User: What surface of the iron transporter FeoA from Endozoicomonas does this antibody Fv cover?

Target sequence: MTVTLGDLQTGEKAQVSAFKKAGSAYRRKLLAMGLTPGTCFTVCRVAPLGDPIQLQVRGFQLSLRRHEAAAVEVTRL

Starting Fv: VH: QVQLQESGPGLVKPSETLSLTCTVSGFISDEAFWHWVRQAPGKGLEWLGVIYFDGNTVYNTPFTSRLTISVDTSKNQFSLKLSSVTAADTAVYYCAREYYTALDHWGQGTLVTVSS VL: EIVLTQSPDFQSVTPKEKVTITCRASQSVDIQLHWYQQKPDQSPKLLIKHISQSMSGIPSRFSGSGSGTDFTLTINSLEAEDAATYYCQQAEQLPLTFGQGTKLEIK

The two are predicted to dock like this:
């Protein structure tokens, strides 16, 4: 069972392991934002409806939509 | 398997622009990212910046006004331009590949001397 | 920016001895700590990534350990070819930063 970024709760820290084979638009966007394989991040906030999800990664904050987060496979730290 | 090679002029006059190219050969993963790092003679390693596959860049703070990193994907090349150079910019310049956050392949390095 | 401080700056070492190089980060870098070897007139070479993961082809005498802010590179039986400068590097935040280096020489 693969854990995705979308499965994480506020306060969890994880490492990006891979991207699902979902459409390249999400993957390229996430790579361009610096959410790259091997990168560690912390979930800072998950909005009440589960979207958006705010992360701290490499010294900056990112906001992801739920469907984008679901495309990111992670390893909990 | 992947190989990087820096090229460009080894001598640059003060106040001019230092310009280097890194040519990448072998398998090119779009999950790898390309960095410039330099080393002044007898000194340690100094990170300059990174370019992502789509052309986005992040530069080390002291260089934000002088540094431009760009990519030409059709030639598998990325470049560095550093403007308004002084003797303090004399260094060996390395290009390097980031994969899984580590710089796992480095070019051979090229010495650039800034002198009148 | 995260400052990495290595110790010692320099060490002259007899072959077959154990060498320990430390790297201390000014704030936590979690698992994002890497070690590089740079021999004279060569480019850096990645030895160990993510604290303790040895790269392919790296002799087993090299090992890494630590966590958070305090990290160690160990060479368990120094060989003559290990004379080099060793750098730690953090990848937790941009800008990427390196330790100042530890130069090892053979007696």
């Amino acid at each position: 069972m693969t854990v995705t970024l979308g499965d994480l709760q506020t306060g969890e820290k994880a490492q990006v392991s891979a991207f699902k084979k979902a459409g390249s638009a999400y993957r390229r966007k996430l790579l361009a934002m610096g959410l790259t394989p091997g990168t560690c991040f912390t979930v800072c906030r998950v909005a009440p409806l589960g979207d958006p999800i705010q992360l701290q990664v490499r010294g900056f904050q990112l906001s992801l939509r739920r469907h984008e987060a679901a495309a990111v496979e992670v390893t909990r730290l | 398997q992947v190989q990087l090679q820096e090229s460009g002029p080894g001598l640059v006059k003060p106040s001019e622009t230092l310009s280097l190219t890194c040519t990448v050969s072998g398998f090119i993963s779009d999950e790898a990212f390309w960095h410039w790092v330099r080393q002044a003679p007898g000194k340690g390693l100094e990170w300059l910046g990174v370019i992502y596959f789509d052309g986005n860049t992040v530069y080390n703070t002291p260089f934000t006004s002088r540094l431009t990193i760009s990519v030409d994907t059709s030639k598998n090349q990325f470049s560095l331009k550093l403007s308004s150079v002084t003797a303090a910019d004399t260094a060996v310049y390395y290009c390097a590949r980031e994969y899984y956050t580590a710089l796992d392949h480095w070019g051979q390095g090229t010495l650039v001397t800034v002198s009148s | 920016e995260i400052v990495l401080t290595q110790s010692p700056d320099f060490q002259s070492v007899t072959p077959k001895e154990k060498v320990t190089i430390t790297c201390r980060a000014s704030q936590s870098v979690d698992i994002q700590l890497h070690w590089y070897q740079q021999k004279p007139d060569q480019s850096p070479k990645l030895l160990i990534k993510h604290i303790s993961q040895s790269m392919s082809g790296i002799p087993s005498r090299f090992s890494g350990s630590g966590s958070g802010t305090d990290f160690t590179l160990t060479i368990n039986s120094l060989e003559a070819e290990d004379a080099a400068t060793y750098y730690c590097q953090q990848a937790e935040q941009l800008p990427l930063t390196f330790g100042q280096g530890t130069k090892l020489e053979i007696k």

Model: It covers a patch running from one helix across neighboring loops and strands, where basic side chains lie among small residues and exposed backbone. The structures and the effects on binding are computational predictions and have not been measured experimentally.

Antibody residues carry H: for the heavy chain or L: for the light chain, while FeoA residues have no prefix. Numbering is sequential along each chain.

User: What does L:p.Gln32Met do?

Model: It is expected to reduce affinity sharply. In CDR-L1, L:Gln32 hydrogen-bonds to the backbone of Gly38 and rests against Cys40. The methionine candidate has no reliably modeled binding arrangement. Methionine is similar in length but lacks the amide, so the missing hydrogen bond is a plausible cause. The starting design remains the incumbent, the best so far.

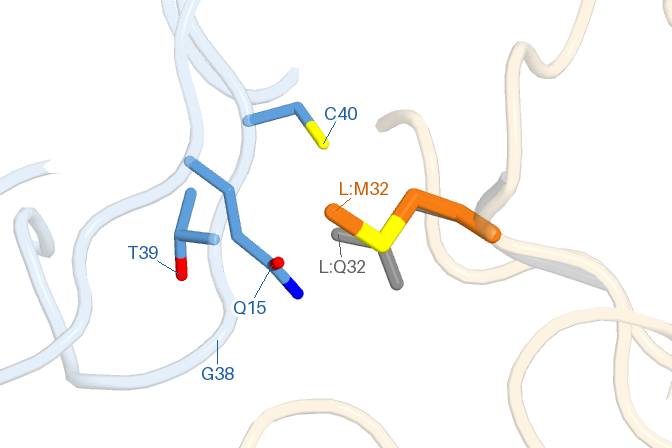
L:p.Gln32Met is overlaid on the earlier pose, with the old side chain gray, the new one orange, and target residues Gln15, Gly38, Thr39 and Cys40 blue. Throughout, dashed lines are the polar contacts of just the one model drawn; the description keeps to bonds found in a majority of the models.

User: How about H:p.Tyr52Ser/L:p.Ala91Trp?

Model: A large loss of affinity is expected, so the incumbent stays. H:Tyr52 in CDR-H2 lies against Gly34, and L:Ala91 in CDR-L3 hydrogen-bonds through its backbone to Arg58. The candidate cannot be placed on FeoA with confidence. Tryptophan may crowd the area around Arg58, but this pair does not separate the effects of its substitutions.

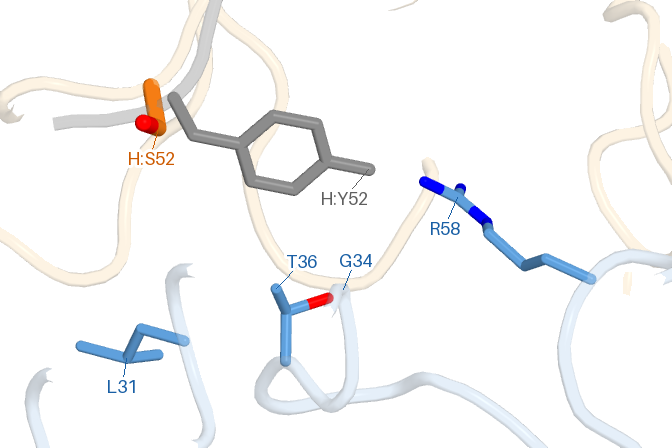
H:p.Tyr52Ser is overlaid on the earlier pose near target residues Leu31, Gly34, Thr36 and Arg58.

User: And H:p.Asp54Ala?

Model: This is expected to enhance affinity, and the candidate becomes the incumbent. H:Asp54 in CDR-H2 sits against Ala32 on the target helix, which the new alanine only grazes. The contacts alone do not explain the gain, though it may help to remove a charged group from beside a nonpolar residue.

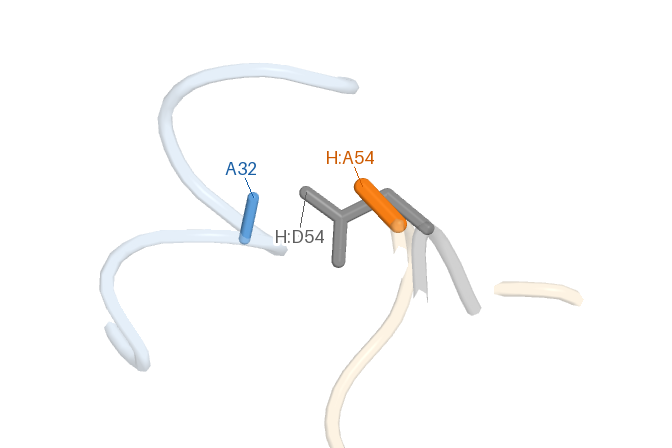
H:p.Asp54Ala is shown beside target residue Ala32.

User: What happens with L:p.Gln93Asp?

Model: Expected affinity falls steeply, and glutamine is kept. L:Gln93 in CDR-L3 lies along the loop residues Arg58 and Gly59, whereas the complex with aspartate is too uncertain to interpret. An acid near arginine might seem attractive, but this shorter side chain may hold its charge in an unsuitable spot.

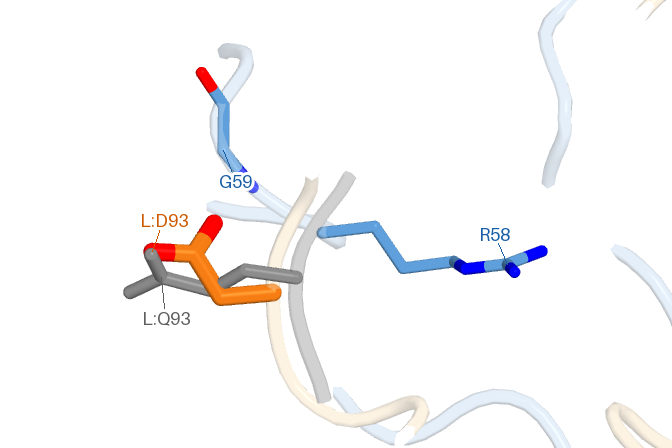
L:p.Gln93Asp appears with target residues Arg58 and Gly59.

User: What about H:p.Glu31Trp/H:p.Asn56Trp?

Model: Together they are expected to reduce affinity greatly, so neither is retained. H:Glu31 in CDR-H1 forms a salt bridge with Arg27 and touches Leu31 and Pro37. H:Asn56 in CDR-H2 hydrogen-bonds to the backbone of Ala32. No dependable pose emerges with the tryptophans. Bulky rings probably disrupt these polar interactions, although either substitution could be responsible.

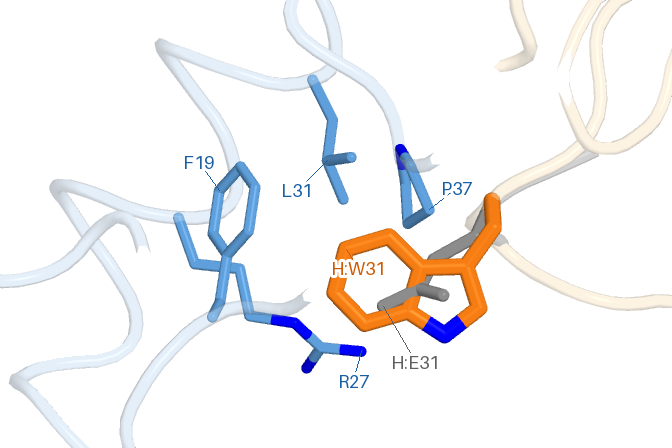
H:p.Glu31Trp is drawn among target residues Phe19, Arg27, Leu31 and Pro37.

User: How does H:p.Thr101Gln fare?

Model: Much weaker binding is predicted, leaving the incumbent in place. H:Thr101 in CDR-H3 nestles against Gly38, while the glutamine candidate gives no trustworthy contacts. Glycine allows a close approach, so there may be too little room for a longer side chain.

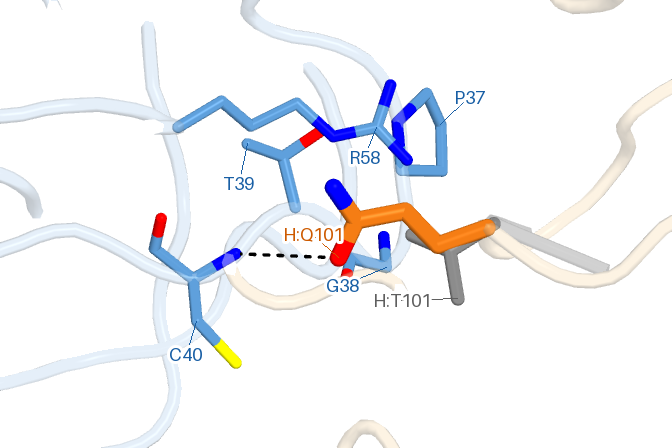
H:p.Thr101Gln is shown with target residues Pro37, Gly38, Thr39, Cys40 and Arg58.

User: And L:p.Ile31Tyr?

Model: It is expected to reduce affinity substantially and is set aside. L:Ile31 in CDR-L1 makes a nonpolar contact with Cys40 on a target strand. With tyrosine, the antibody's placement is uncertain. The site may accommodate a compact aliphatic group more easily than a long aromatic one.

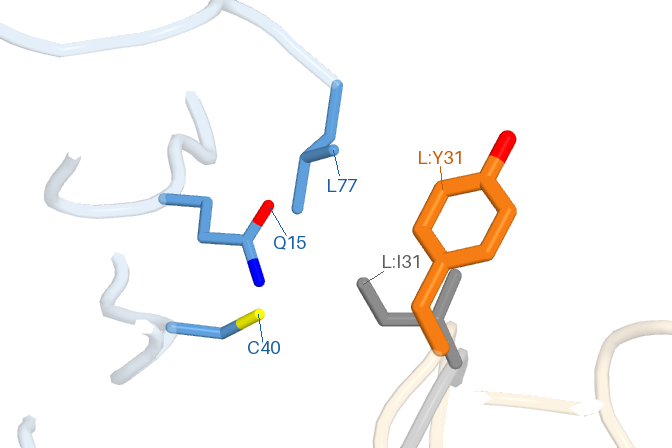
L:p.Ile31Tyr appears near target residues Gln15, Cys40 and Leu77.

User: What is the effect of H:p.Phe53His?

Model: Predicted affinity drops far below the incumbent's, so phenylalanine stays. H:Phe53 in CDR-H2 leans against Arg28, and the histidine candidate yields no convincing complex. A smaller, more polar ring may be a poorer partner for arginine.

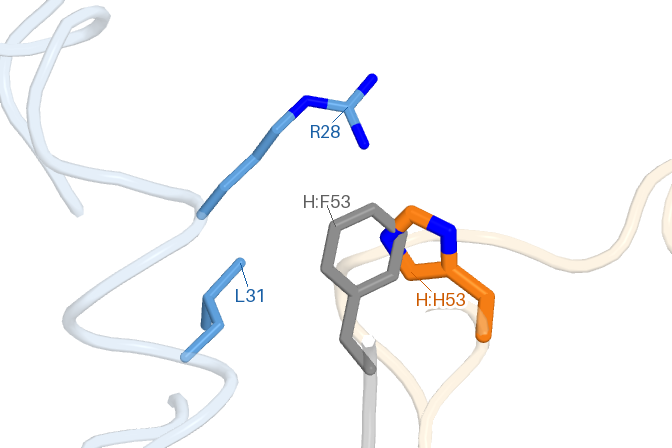
H:p.Phe53His is drawn beside target residues Arg28 and Leu31.

User: What about H:p.Tyr100Trp/L:p.Leu94Phe?

Model: The pair is expected to enhance affinity, and both substitutions carry forward. In CDR-H3, H:Tyr100 covers Pro37 and Gly38, and tryptophan extends that coverage to Ser17. In CDR-L3, L:Phe94 keeps the leucine's backbone-to-backbone hydrogen bond with Arg58 and adds packing against Arg58 and Phe60. The larger aromatic surfaces probably fill the interface better, but neither substitution can be credited alone.

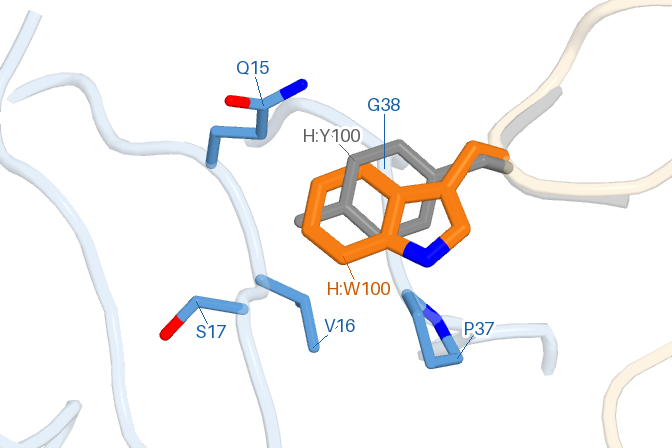
H:p.Tyr100Trp is shown with target residues Gln15, Val16, Ser17, Pro37 and Gly38.

User: How does L:p.Asp30Leu compare?

Model: A large gain in affinity is expected, making this the new incumbent. L:Asp30 in CDR-L1 forms a salt bridge with Lys13, and leucine instead rests against that residue. Elsewhere, H:Ala54 settles against Ala32. Exposed salt bridges often contribute little because water competes for both charges, so nonpolar contact with lysine's hydrocarbon stem may be worth more here.

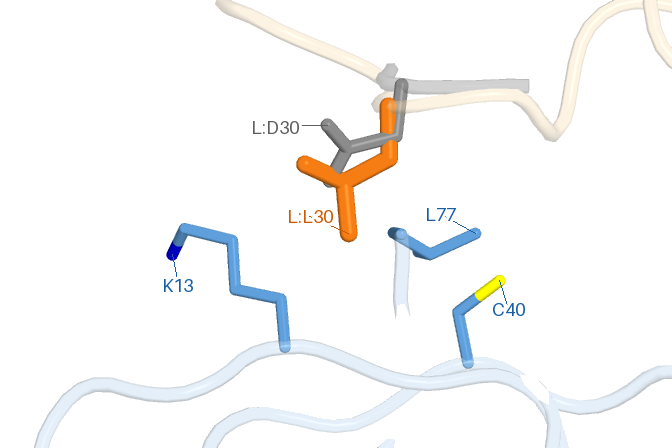
L:p.Asp30Leu appears with target residues Lys13, Cys40 and Leu77.

User: And H:p.Glu98Asp/H:p.Trp100Tyr?

Model: This combination is expected to reduce affinity and is not adopted. H:Glu98 in CDR-H3 forms a salt bridge with Arg58, while the shorter aspartate has no stable contact with FeoA. Tyrosine, like tryptophan, touches Ser17, Pro37 and Gly38 in this model. The contacts of H:Ala54 with Ala32 and L:Leu30 with Lys13 also disappear. Insufficient reach to Arg58 is a reasonable explanation, though the ring change may contribute.

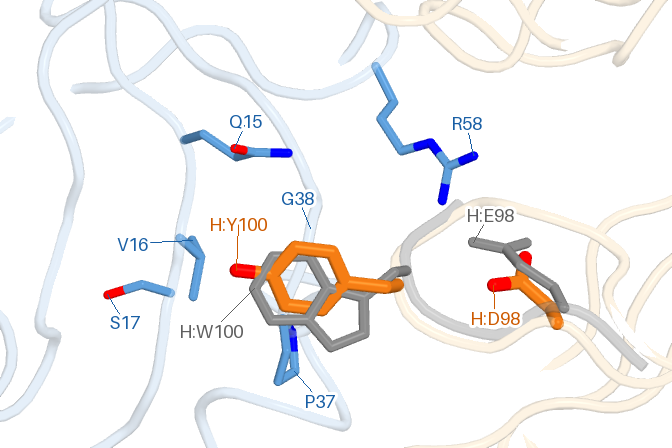
H:p.Glu98Asp/H:p.Trp100Tyr is drawn with target residues including Ser17, Pro37, Gly38 and Arg58.

User: What does L:p.Leu30Asn do?

Model: Lower affinity is expected, so leucine remains. L:Leu30 sits against Lys13, but asparagine only brushes it. Since aspartate also ranks below leucine, this position appears to prefer a hydrophobic side chain to a polar one of similar size.

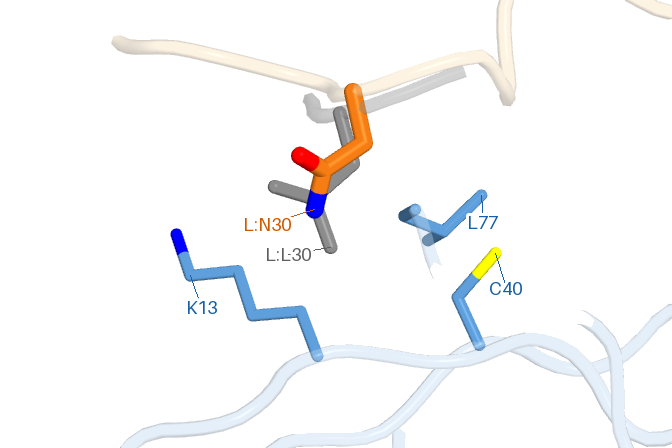
L:p.Leu30Asn is shown near target residues Lys13, Cys40 and Leu77.

User: How about H:p.Glu31His?

Model: It is expected to reduce affinity severely, and the incumbent holds. Histidine replaces the glutamate's salt bridge to Arg27 with a hydrogen bond, keeps contact with Leu31 and loses Pro37. Neighboring H:Asp30 gains contact with Leu31, apparently without compensating. This suggests that negative charge facing Arg27 matters, consistent with the earlier candidate carrying tryptophan here.

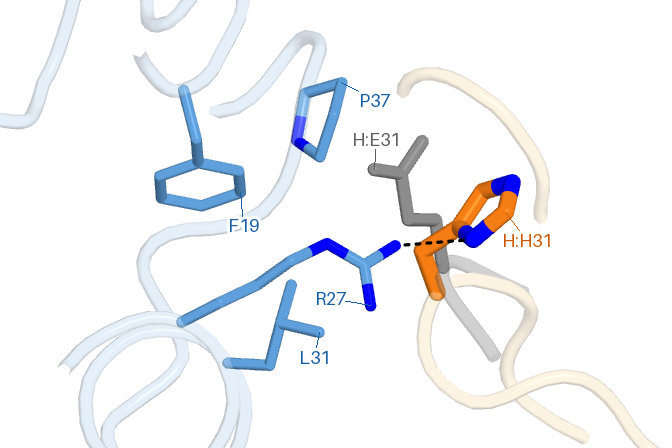
H:p.Glu31His appears among target residues Phe19, Arg27, Leu31 and Pro37.

User: What happens with H:p.Phe33Met?

Model: The substitution is expected to enhance affinity and joins the incumbent. H:Phe33 in CDR-H1 lies against Thr36, whereas methionine only skims Thr36 and Arg58. On the light chain, L:Leu30 gains contact with the target's Leu77. The local contacts do not account for the improvement, though a flexible side chain may let the antibody seat differently.

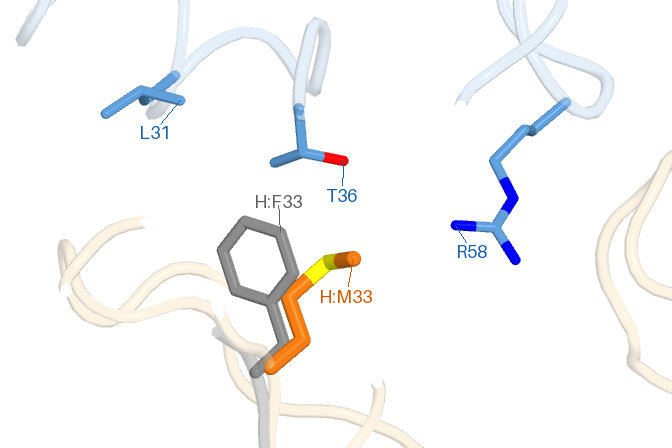
H:p.Phe33Met is drawn with target residues Leu31, Thr36 and Arg58.

User: And H:p.Tyr52Asp?

Model: Expected affinity is about unchanged, so the incumbent keeps tyrosine. H:Tyr52 covers Gly34 and Thr36, while aspartate makes only glancing contact with Leu31 and Ala32. H:Asp30 gains a salt bridge to Arg28 and packing against Arg28 and Leu31, but H:Ala54 loses Ala32 and H:Trp100 loses a contact with Gln15. These shifts may offset each other. The ring seems dispensable here, which cautions against blaming serine for the earlier paired result.

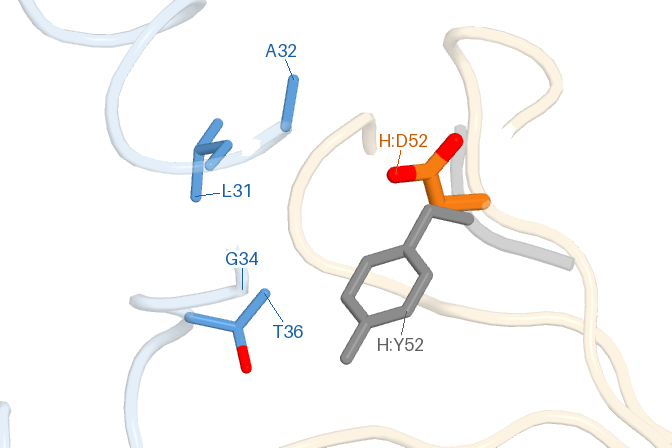
H:p.Tyr52Asp is shown near target residues Leu31, Ala32, Gly34 and Thr36.

User: What about L:p.Gln93Glu?

Model: No appreciable change in affinity is expected, and glutamine stays. Both side chains lie against Arg58, and glutamate adds no salt bridge. Aspartate's much poorer result suggests that length matters more than charge, although that comparison involves an earlier incumbent.

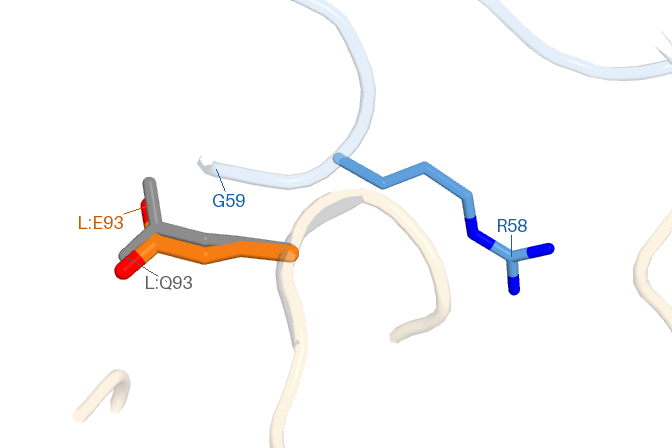
L:p.Gln93Glu appears beside target residues Arg58 and Gly59.

User: Which design ranks highest overall?

Model: The candidate carrying H:p.Phe33Met/H:p.Asp54Ala/H:p.Tyr100Trp/L:p.Asp30Leu/L:p.Leu94Phe does. Its interface is modeled with confidence, and together these substitutions are expected to enhance affinity greatly over the start.

Its sequences are: VH: QVQLQESGPGLVKPSETLSLTCTVSGFISDEAMWHWVRQAPGKGLEWLGVIYFAGNTVYNTPFTSRLTISVDTSKNQFSLKLSSVTAADTAVYYCAREYWTALDHWGQGTLVTVSS VL: EIVLTQSPDFQSVTPKEKVTITCRASQSVLIQLHWYQQKPDQSPKLLIKHISQSMSGIPSRFSGSGSGTDFTLTINSLEAEDAATYYCQQAEQFPLTFGQGTKLEIK

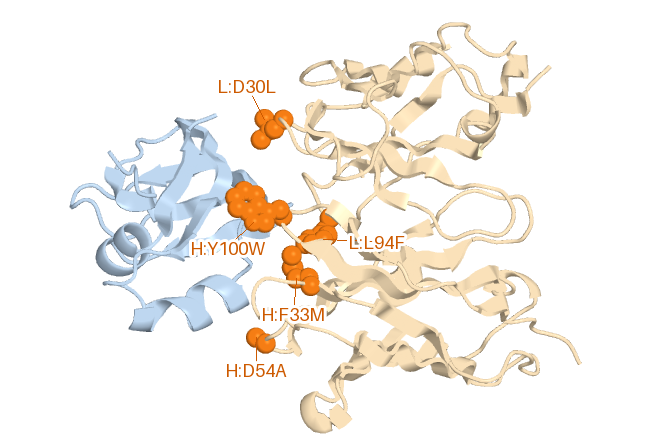
The whole complex shows FeoA in pale blue and the antibody in pale orange, with side chains that differ from the start as orange spheres.

User: What does this target want from a binder?

Model: The predictions favor acidic side chains that reach its arginines, with H:Asp30 and H:Glu31 facing Arg27, and H:Glu98 facing Arg58. They also favor keeping the amides of L:Gln32 and H:Asn56, which hydrogen-bond to the target backbone at Gly38 and Ala32. Not every basic residue calls for an acid, however, since hydrophobic L:Leu30 is preferred beside Lys13.

The best model spreads H:Trp100 over Gln15, Ser17, Pro37 and Gly38, and L:Phe94 over Arg58 and Phe60, with these aromatics supported as a pair. It retains H:Phe53 and benefits from small H:Ala54 and flexible H:Met33. H:Tyr52 tolerates aspartate, and L:Gln93 tolerates glutamate.

The predictions argue against added bulk at H:Thr101 or L:Ile31, histidine at H:Glu31 or H:Phe53, methionine at L:Gln32, and aspartate at L:Gln93. Enlarging L:Ala91 or H:Asn56 and shortening H:Glu98 also look risky, although that evidence comes only from paired substitutions.